Target, the endodeoxyribonuclease resolvase: MNRLVIAGTIPSVNHMYRNVYVKGRAIKVYSAKARKWFDEAVIQATEWRLQNKWQTSKDKVIVKIWFYYPNAIKRDTHNGLKILLDALEDARIYENDKTALPHVMDYVIDRRRPRVEIELERYE

Starting binder, a nanobody (VHH): EVKLVESGGGLVQPGGSLRLSCAASGSILRFRIVGWYRQTPGKQRDLVADILRTGLSGYGDSVKGRFTISRDNTKNTVYLQMNSLKPEDTAVYYCYGATLLRRKYWGQGTQVTVSS

In silico complex, binder last:
Amino acid sequence: MNRLVIAGTIPSVNHMYRNVYVKGRAIKVYSAKARKWFDEAVIQATEWRLQNKWQTSKDKVIVKIWFYYPNAIKRDTHNGLKILLDALEDARIYENDKTALPHVMDYVIDRRRPRVEIELERYE
Amino acid sequence: EVKLVESGGGLVQPGGSLRLSCAASGSILRFRIVGWYRQTPGKQRDLVADILRTGLSGYGDSVKGRFTISRDNTKNTVYLQMNSLKPEDTAVYYCYGATLLRRKYWGQGTQVTVSS
């Protein structure tokens, strides 16, 4: 099974969310940058699911993750996990990210093609 | 601007068939992915079926083998043929599409009720 490749770089935590007010309550929503990344990620993951005939999982899925960053600026690799796992849920890799078991395997600098590469394994 | 309009929902007995249609007001070729989700009250929308522009399709586990998604690019329409319907297929069915410009469009939904 081919790796799932999501082009681009997950936004930093500082650029992940913005506040909007609905009926007097502040609700955090994705920033414009995060929403763009998220929408592209959902489409790319959905295409991968169909191309690889991946059946949506109701059970645990091991999510092995490699980050390819565009520069040598040090980043905490865990800061992008939630938005990534949410995108995989919306792409119907699994029904709910509560059963996703993320494993950050490595990070690499790749100035020409920043991306996230993912290997998916069913847990038994 | 593109709109998606569902039709073909209704009441049917268990074991029966329905064919849902989703007509795009513009060219369906603008969509990289088109498909169907369904929702029961109090639950999240579940994937039923989706299809790429290439014709490659996928199905939710509970409908595989019973439902068939297809597209007719000349009519700008996506179809969901639903056979061997069960009471658990009762839901509001939504057409959706994701375009080349990464915009998502949803229809307003059509009710399917499977009951004796």

The site was mostly helical. Its hydrophobic I43 and L50 lay among T46, E47, R49 and Q51, with Q55 and R92 in loops. Both chains are numbered sequentially, without an antibody scheme.

In the starting nanobody, R32 and I33 of CDR1 and A98 of CDR3 met target I43. CDR2 laid D50, L52 and L56 against target L50, while framework residues L47 and D61 reached the target's loops. All structures and binding effects described here were computed, not measured.

The first mutant, S to K at position 57 in CDR2, was predicted to impair binding severely. The serine had only grazed target L50, and with lysine the nanobody could not be placed reliably. A long, charged side chain may have been hard to fit beside that leucine, though the faint original contact hardly explained so large a loss.

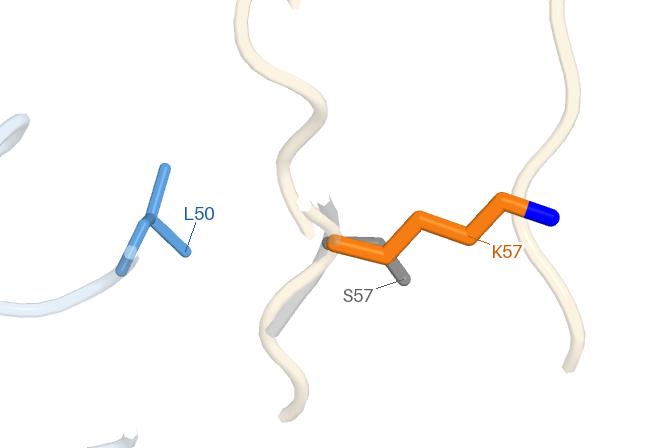
S to K at position 57 near target L50, overlaid on the earlier pose, with the old side chain gray, the new one orange and target residues blue. Dashes in these pictures mark polar contacts in a single prediction; only those that persist from model to model count as bonds in the text.

Changing Y to H at position 59 in CDR2 of the starting design was predicted to destabilize the complex. The tyrosine had shared a backbone hydrogen bond with target Q55, whereas the histidine made no lasting contact. In this design, the larger ring perhaps helped hold the segment in position for that bond.

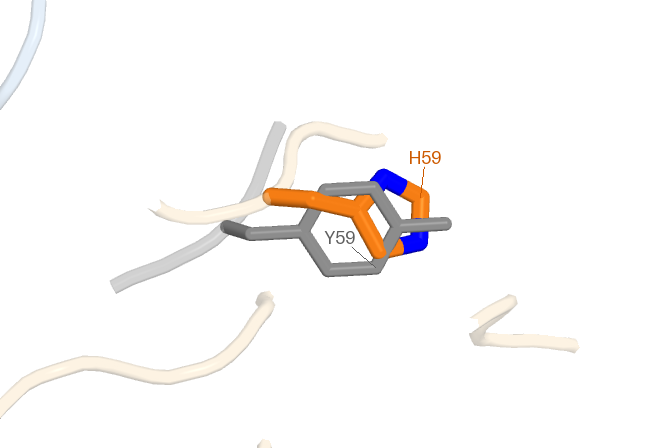
Y to H at position 59, with no target residue near enough to draw.

The substitution D to G at position 50 in CDR2 was predicted to impair binding greatly. The aspartate had formed a salt bridge with target R49 and rested against L50, and the mutant had no dependable pose. Glycine removed the charge and allowed more backbone freedom, either of which could have mattered.

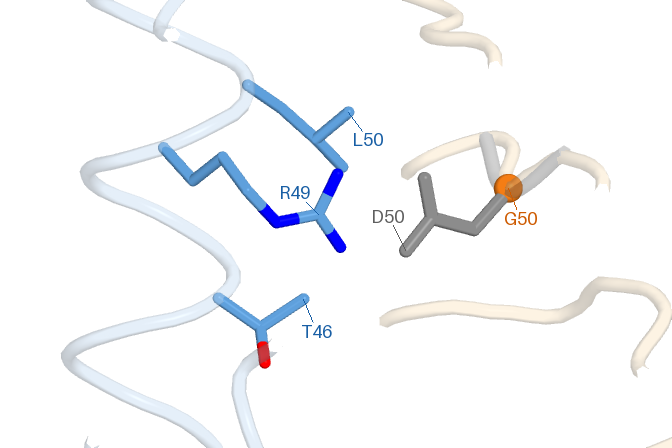
D to G at position 50, overlaid on the earlier pose beside target T46, R49 and L50.

A CDR2 mutant combining L to V at position 52, L to A at position 56 and S to R at position 57 was predicted to destabilize the complex strongly. Both leucines had covered target L50, with L52 also meeting target E47 and L56 meeting target Q51. No clear binding mode remained. Lost hydrophobic cover and a bulky new charge were both plausible causes.

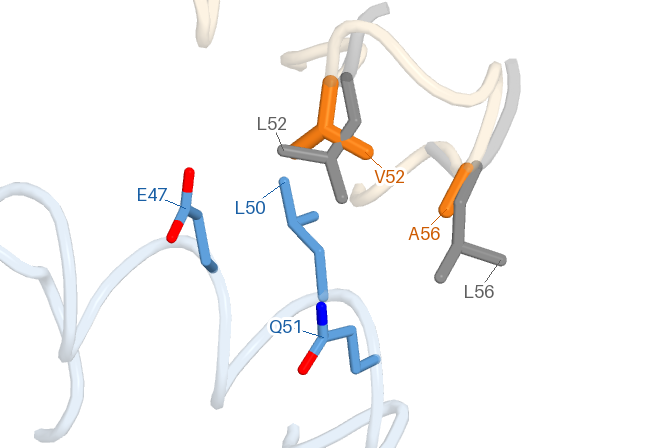
L to V at position 52 and L to A at position 56, overlaid on the earlier pose with target E47, L50 and Q51.

With I to V at position 33 in CDR1, binding was predicted to be severely impaired. The isoleucine had nestled against target I43 and T46, and the valine mutant could not be positioned with confidence. Only a methyl group was removed, which suggested that the starting interface had little margin.

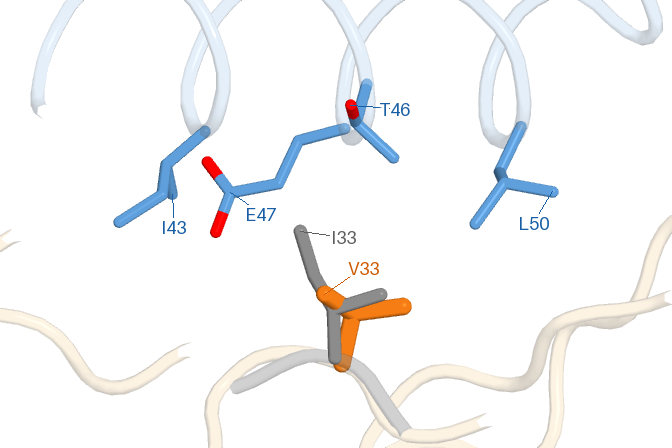
I to V at position 33, overlaid on the earlier pose among target I43, T46, E47 and L50.

S to T at position 57 was predicted to destabilize the complex greatly. The serine's glancing contact with target L50 gave way to an uncertain pose. Threonine's branch near the backbone may have disturbed CDR2, but the contacts did not reveal a cause.

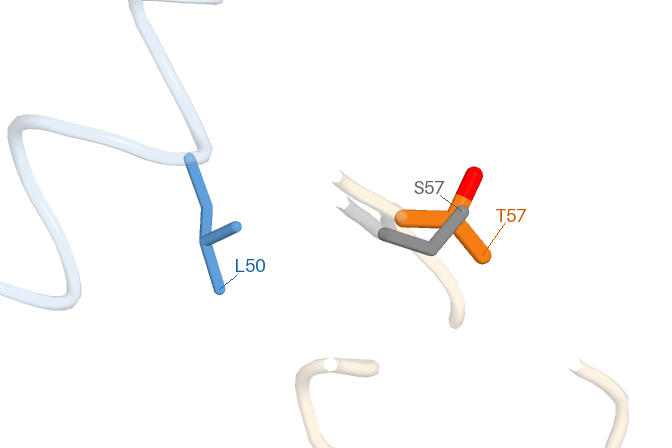
S to T at position 57 next to target L50.

Together, I to R at position 33, L to F at position 56 and A to F at position 98 were predicted to impair binding severely. The original residues, one in each CDR, had fitted against target I43, T46, L50 and Q51. All the replacements were larger, so crowding may explain why no reliable pose emerged. The starting design was still the running best.

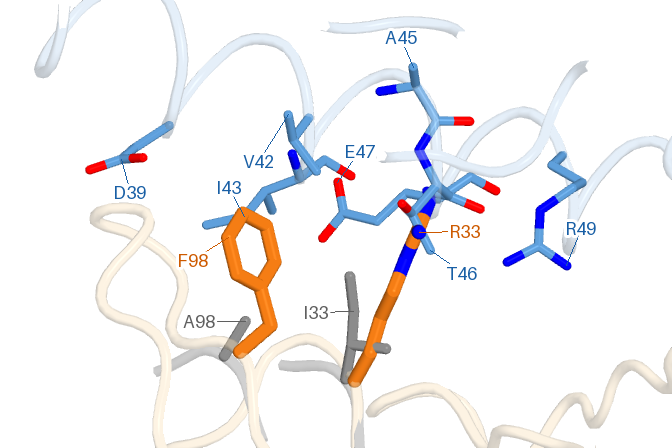
I to R at position 33 and A to F at position 98, overlaid on the earlier pose near target V42, I43, T46 and R49.

R to Y at position 32 in CDR1 was predicted to improve binding, and this mutant became the running best. The arginine had touched target I43 and formed a salt bridge with E47. Tyrosine gave up the bridge but lay against both V42 and I43 of the target, a hydrophobic patch that probably suited an aromatic ring.

The wider interface shifted too. In the framework, Y37 gained a hydrogen bond to target R92, D46 a salt bridge to target K58, and D61 a backbone hydrogen bond to target Q55. Binder I33 lost its close fit against target I43 and T46. Some of the benefit may therefore have come from a reseating of the whole nanobody.

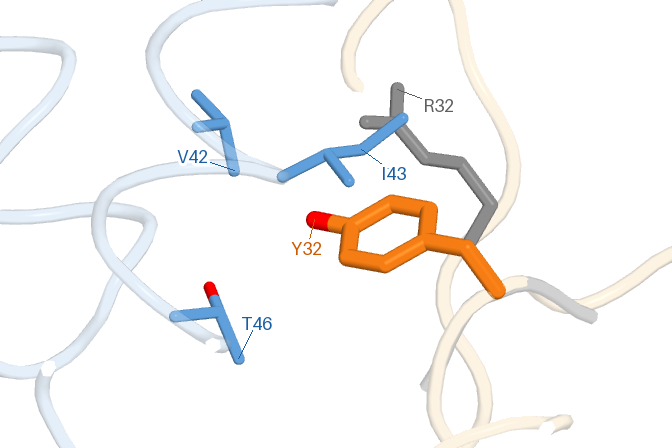
R to Y at position 32 with target V42, I43 and T46, the old binder overlaid on the new pose.

On that background, T to G at position 99 in CDR3 was predicted to stabilize the complex, and it was carried forward. Neither residue touched the target consistently, so contacts did not explain the gain. Glycine may have let the loop adopt a less strained shape.

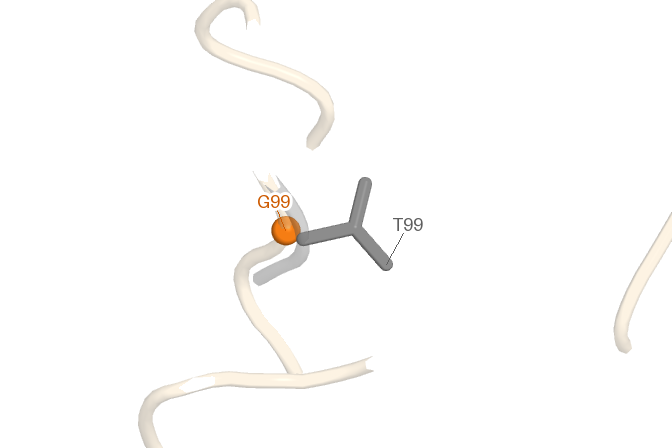
T to G at position 99, with no target residue close enough to show.

The next mutant carried I to N at position 33, L to M at position 52 and L to S at position 101. It was predicted to improve binding and became the running best. By then I33 only skimmed the target, whereas asparagine sat against T46, a reasonable neighbour for a small polar group. The flexible methionine kept leucine's contacts with target E47 and L50 and added T46, while binder L56 gained contact with target E47. In CDR3, serine lost leucine's contact with target R35 but retained the backbone hydrogen bond to D39. No single substitution could be given the credit.

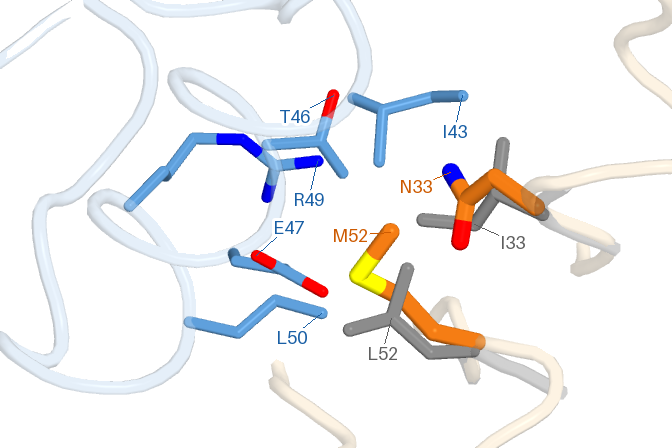
L to M at position 52 and I to N at position 33 among target I43, T46, E47, R49 and L50.

Combining M to L at position 52, L to V at position 56 and S to L at position 101 was predicted to impair binding. Leucine at 52 reached the same target residues as methionine, and leucine at 101 regained target R35. The visible loss was at 56, where the shorter valine held on to target L50 but not E47 or Q51. That made it a likely contributor, although it was not tested alone.

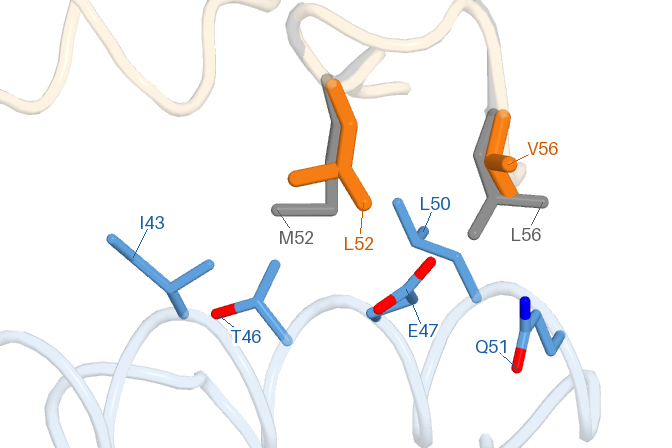
M to L at position 52 and L to V at position 56 facing target T46, E47, L50 and Q51.

A mutant with Y to R at position 32, M to L at position 52 and K to L at position 104 was predicted to destabilize the complex. Positions 32 and 52 kept their target partners, but leucine at 104 in CDR3 could not replace lysine's salt bridge to target D90. Binder S101 also lost its backbone hydrogen bond to target D39. In return, binder R102 gained a salt bridge to target E89 and closer contact with D90, and binder D46 no longer sat near the like-charged target E95. These gains apparently fell short of what was lost.

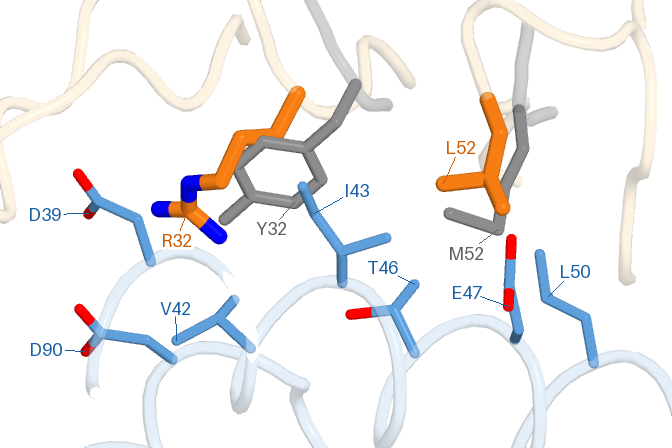
M to L at position 52 and Y to R at position 32, with target V42, I43, T46, E47 and L50.

T to S at position 54 in CDR2 was predicted to leave binding essentially unchanged, and the running best kept its threonine. Neither side chain had a persistent target partner, consistent with a methyl group that mattered little.

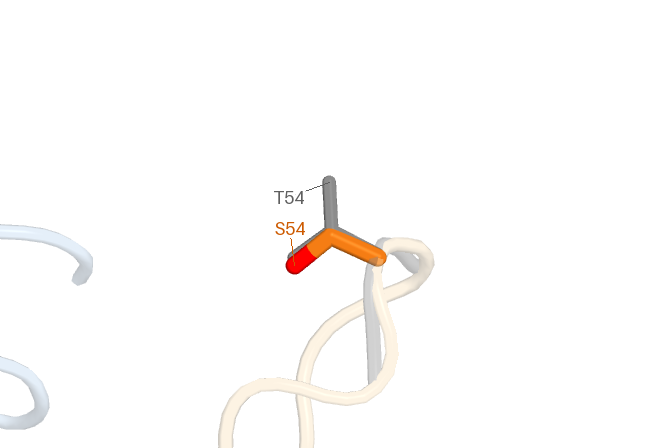
T to S at position 54, with no target residue within drawing range.

Introducing Y to H at position 32, M to F at position 52 and L to A at position 100 was predicted to impair binding greatly. Histidine kept target I43 but lost V42, and alanine in CDR3 scarcely reached target D39, on which the leucine had rested. Phenylalanine added target I43 to methionine's contacts, while binder L56 lost target E47. Thinner packing at 32 and 100, or a rigid ring displacing CDR2, could have been responsible.

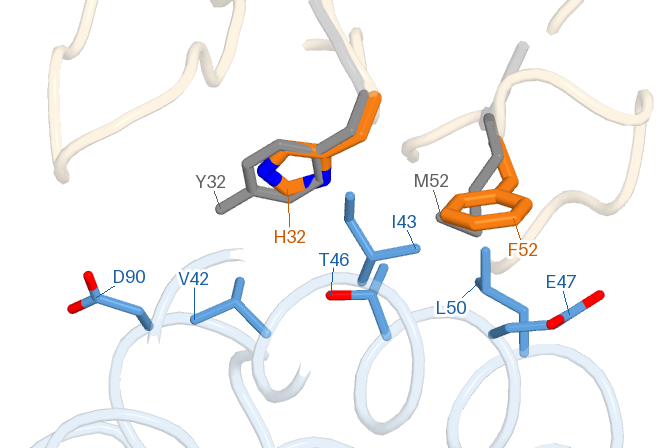
M to F at position 52 and Y to H at position 32 against target V42, I43, T46, E47 and L50.

For S to N at position 57, the predicted stability of the complex stayed about the same, and the substitution was not kept. Asparagine brushed target L50 just as serine had. Lysine and threonine had been tried in the starting design, so this tolerance could have reflected either asparagine itself or a sturdier interface.

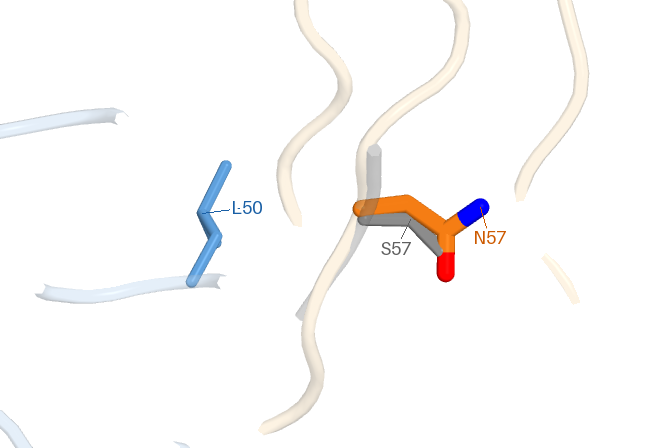
S to N at position 57 beside target L50.

N to Y at position 33, D to T at position 50 and R to D at position 102 were jointly predicted to destabilize the complex severely. In the running best, R102 of CDR3 lay against target F38 and D86 and formed salt bridges with D86 and D90, so an aspartate there would probably have been repelled. Threonine also removed the charge that paired with target R49, and tyrosine added bulk where asparagine had met target T46. The mutant had no trustworthy pose, and these effects could not be separated.

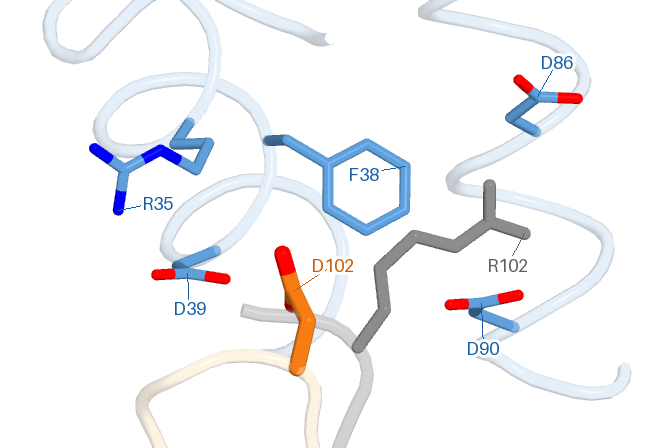
R to D at position 102, overlaid on the earlier pose near target R35, F38, D39, D86 and D90.

L to I at position 100 had no appreciable predicted effect on binding, and leucine stayed. Both isomers leaned on target D39, suggesting that either shape served at this size.

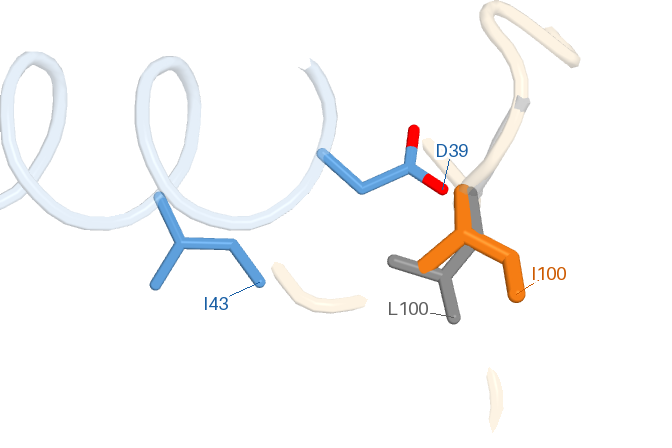
L to I at position 100 with target D39 and I43.

Y to H at position 59, now made in the running best, was predicted to leave binding much as it was and was not adopted. Unlike in the starting design, histidine preserved the backbone hydrogen bond with target Q55. The surrounding interface may by then have held this segment in place without the tyrosine.

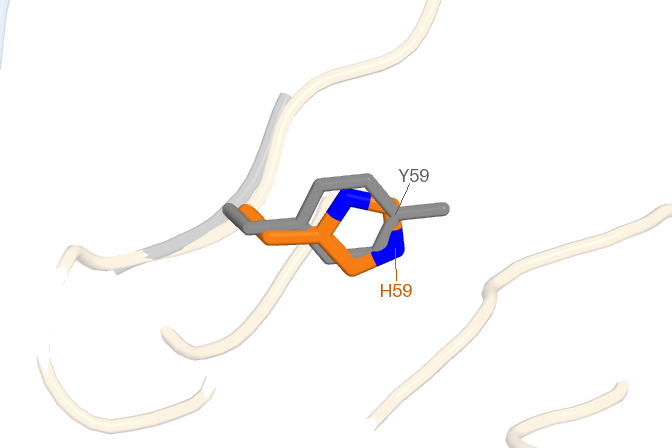
Y to H at position 59, with no target residue near enough to appear.

The best design overall carried R to Y at position 32, I to N at position 33, L to M at position 52, T to G at position 99 and L to S at position 101. Together these were predicted to improve binding greatly over the start, and the interface was modelled with confidence.

Its sequence: EVKLVESGGGLVQPGGSLRLSCAASGSILRFYNVGWYRQTPGKQRDLVADIMRTGLSGYGDSVKGRFTISRDNTKNTVYLQMNSLKPEDTAVYYCYGAGLSRRKYWGQGTQVTVSS

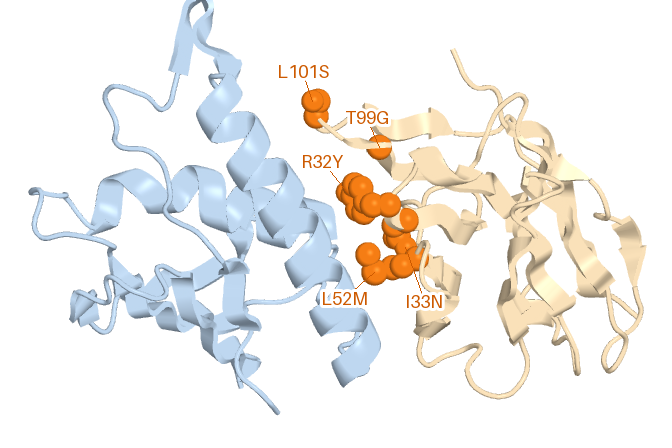
The whole final complex, with the target pale blue, the binder pale orange and side chains that differ from the start as orange spheres.

The predictions favored a binder that covered the target helix from V42 to Q51 with uncharged side chains. Tyrosine at 32 lay over target V42 and I43, a compact asparagine at 33 met T46, and methionine at 52 and leucine at 56 covered E47 and L50. Only the tyrosine and the glycine at 99, which had no steady contact, showed a benefit on their own.

Around that patch, the favored design matched the target's charges: aspartate at 50 for target R49, aspartate at 46 for target K58, and arginine at 102 and lysine at 104 for the acidic patch of target D86 and D90. A leucine-sized residue at 100 and a backbone hydrogen bond at 101 engaged target D39. Binder Y37 and L47 held target R92, and binder Y59 and D61 held target Q55.

The predictions argued against losing the charge at 50, 102 or 104, shortening 56 or 100, and placing bulky residues at 33, although most of that evidence came from combined substitutions. They also disfavored lysine or threonine at 57, valine at 33 and histidine at 59 in the starting design, but the later tolerance of that histidine showed that such limits could depend on the rest of the interface.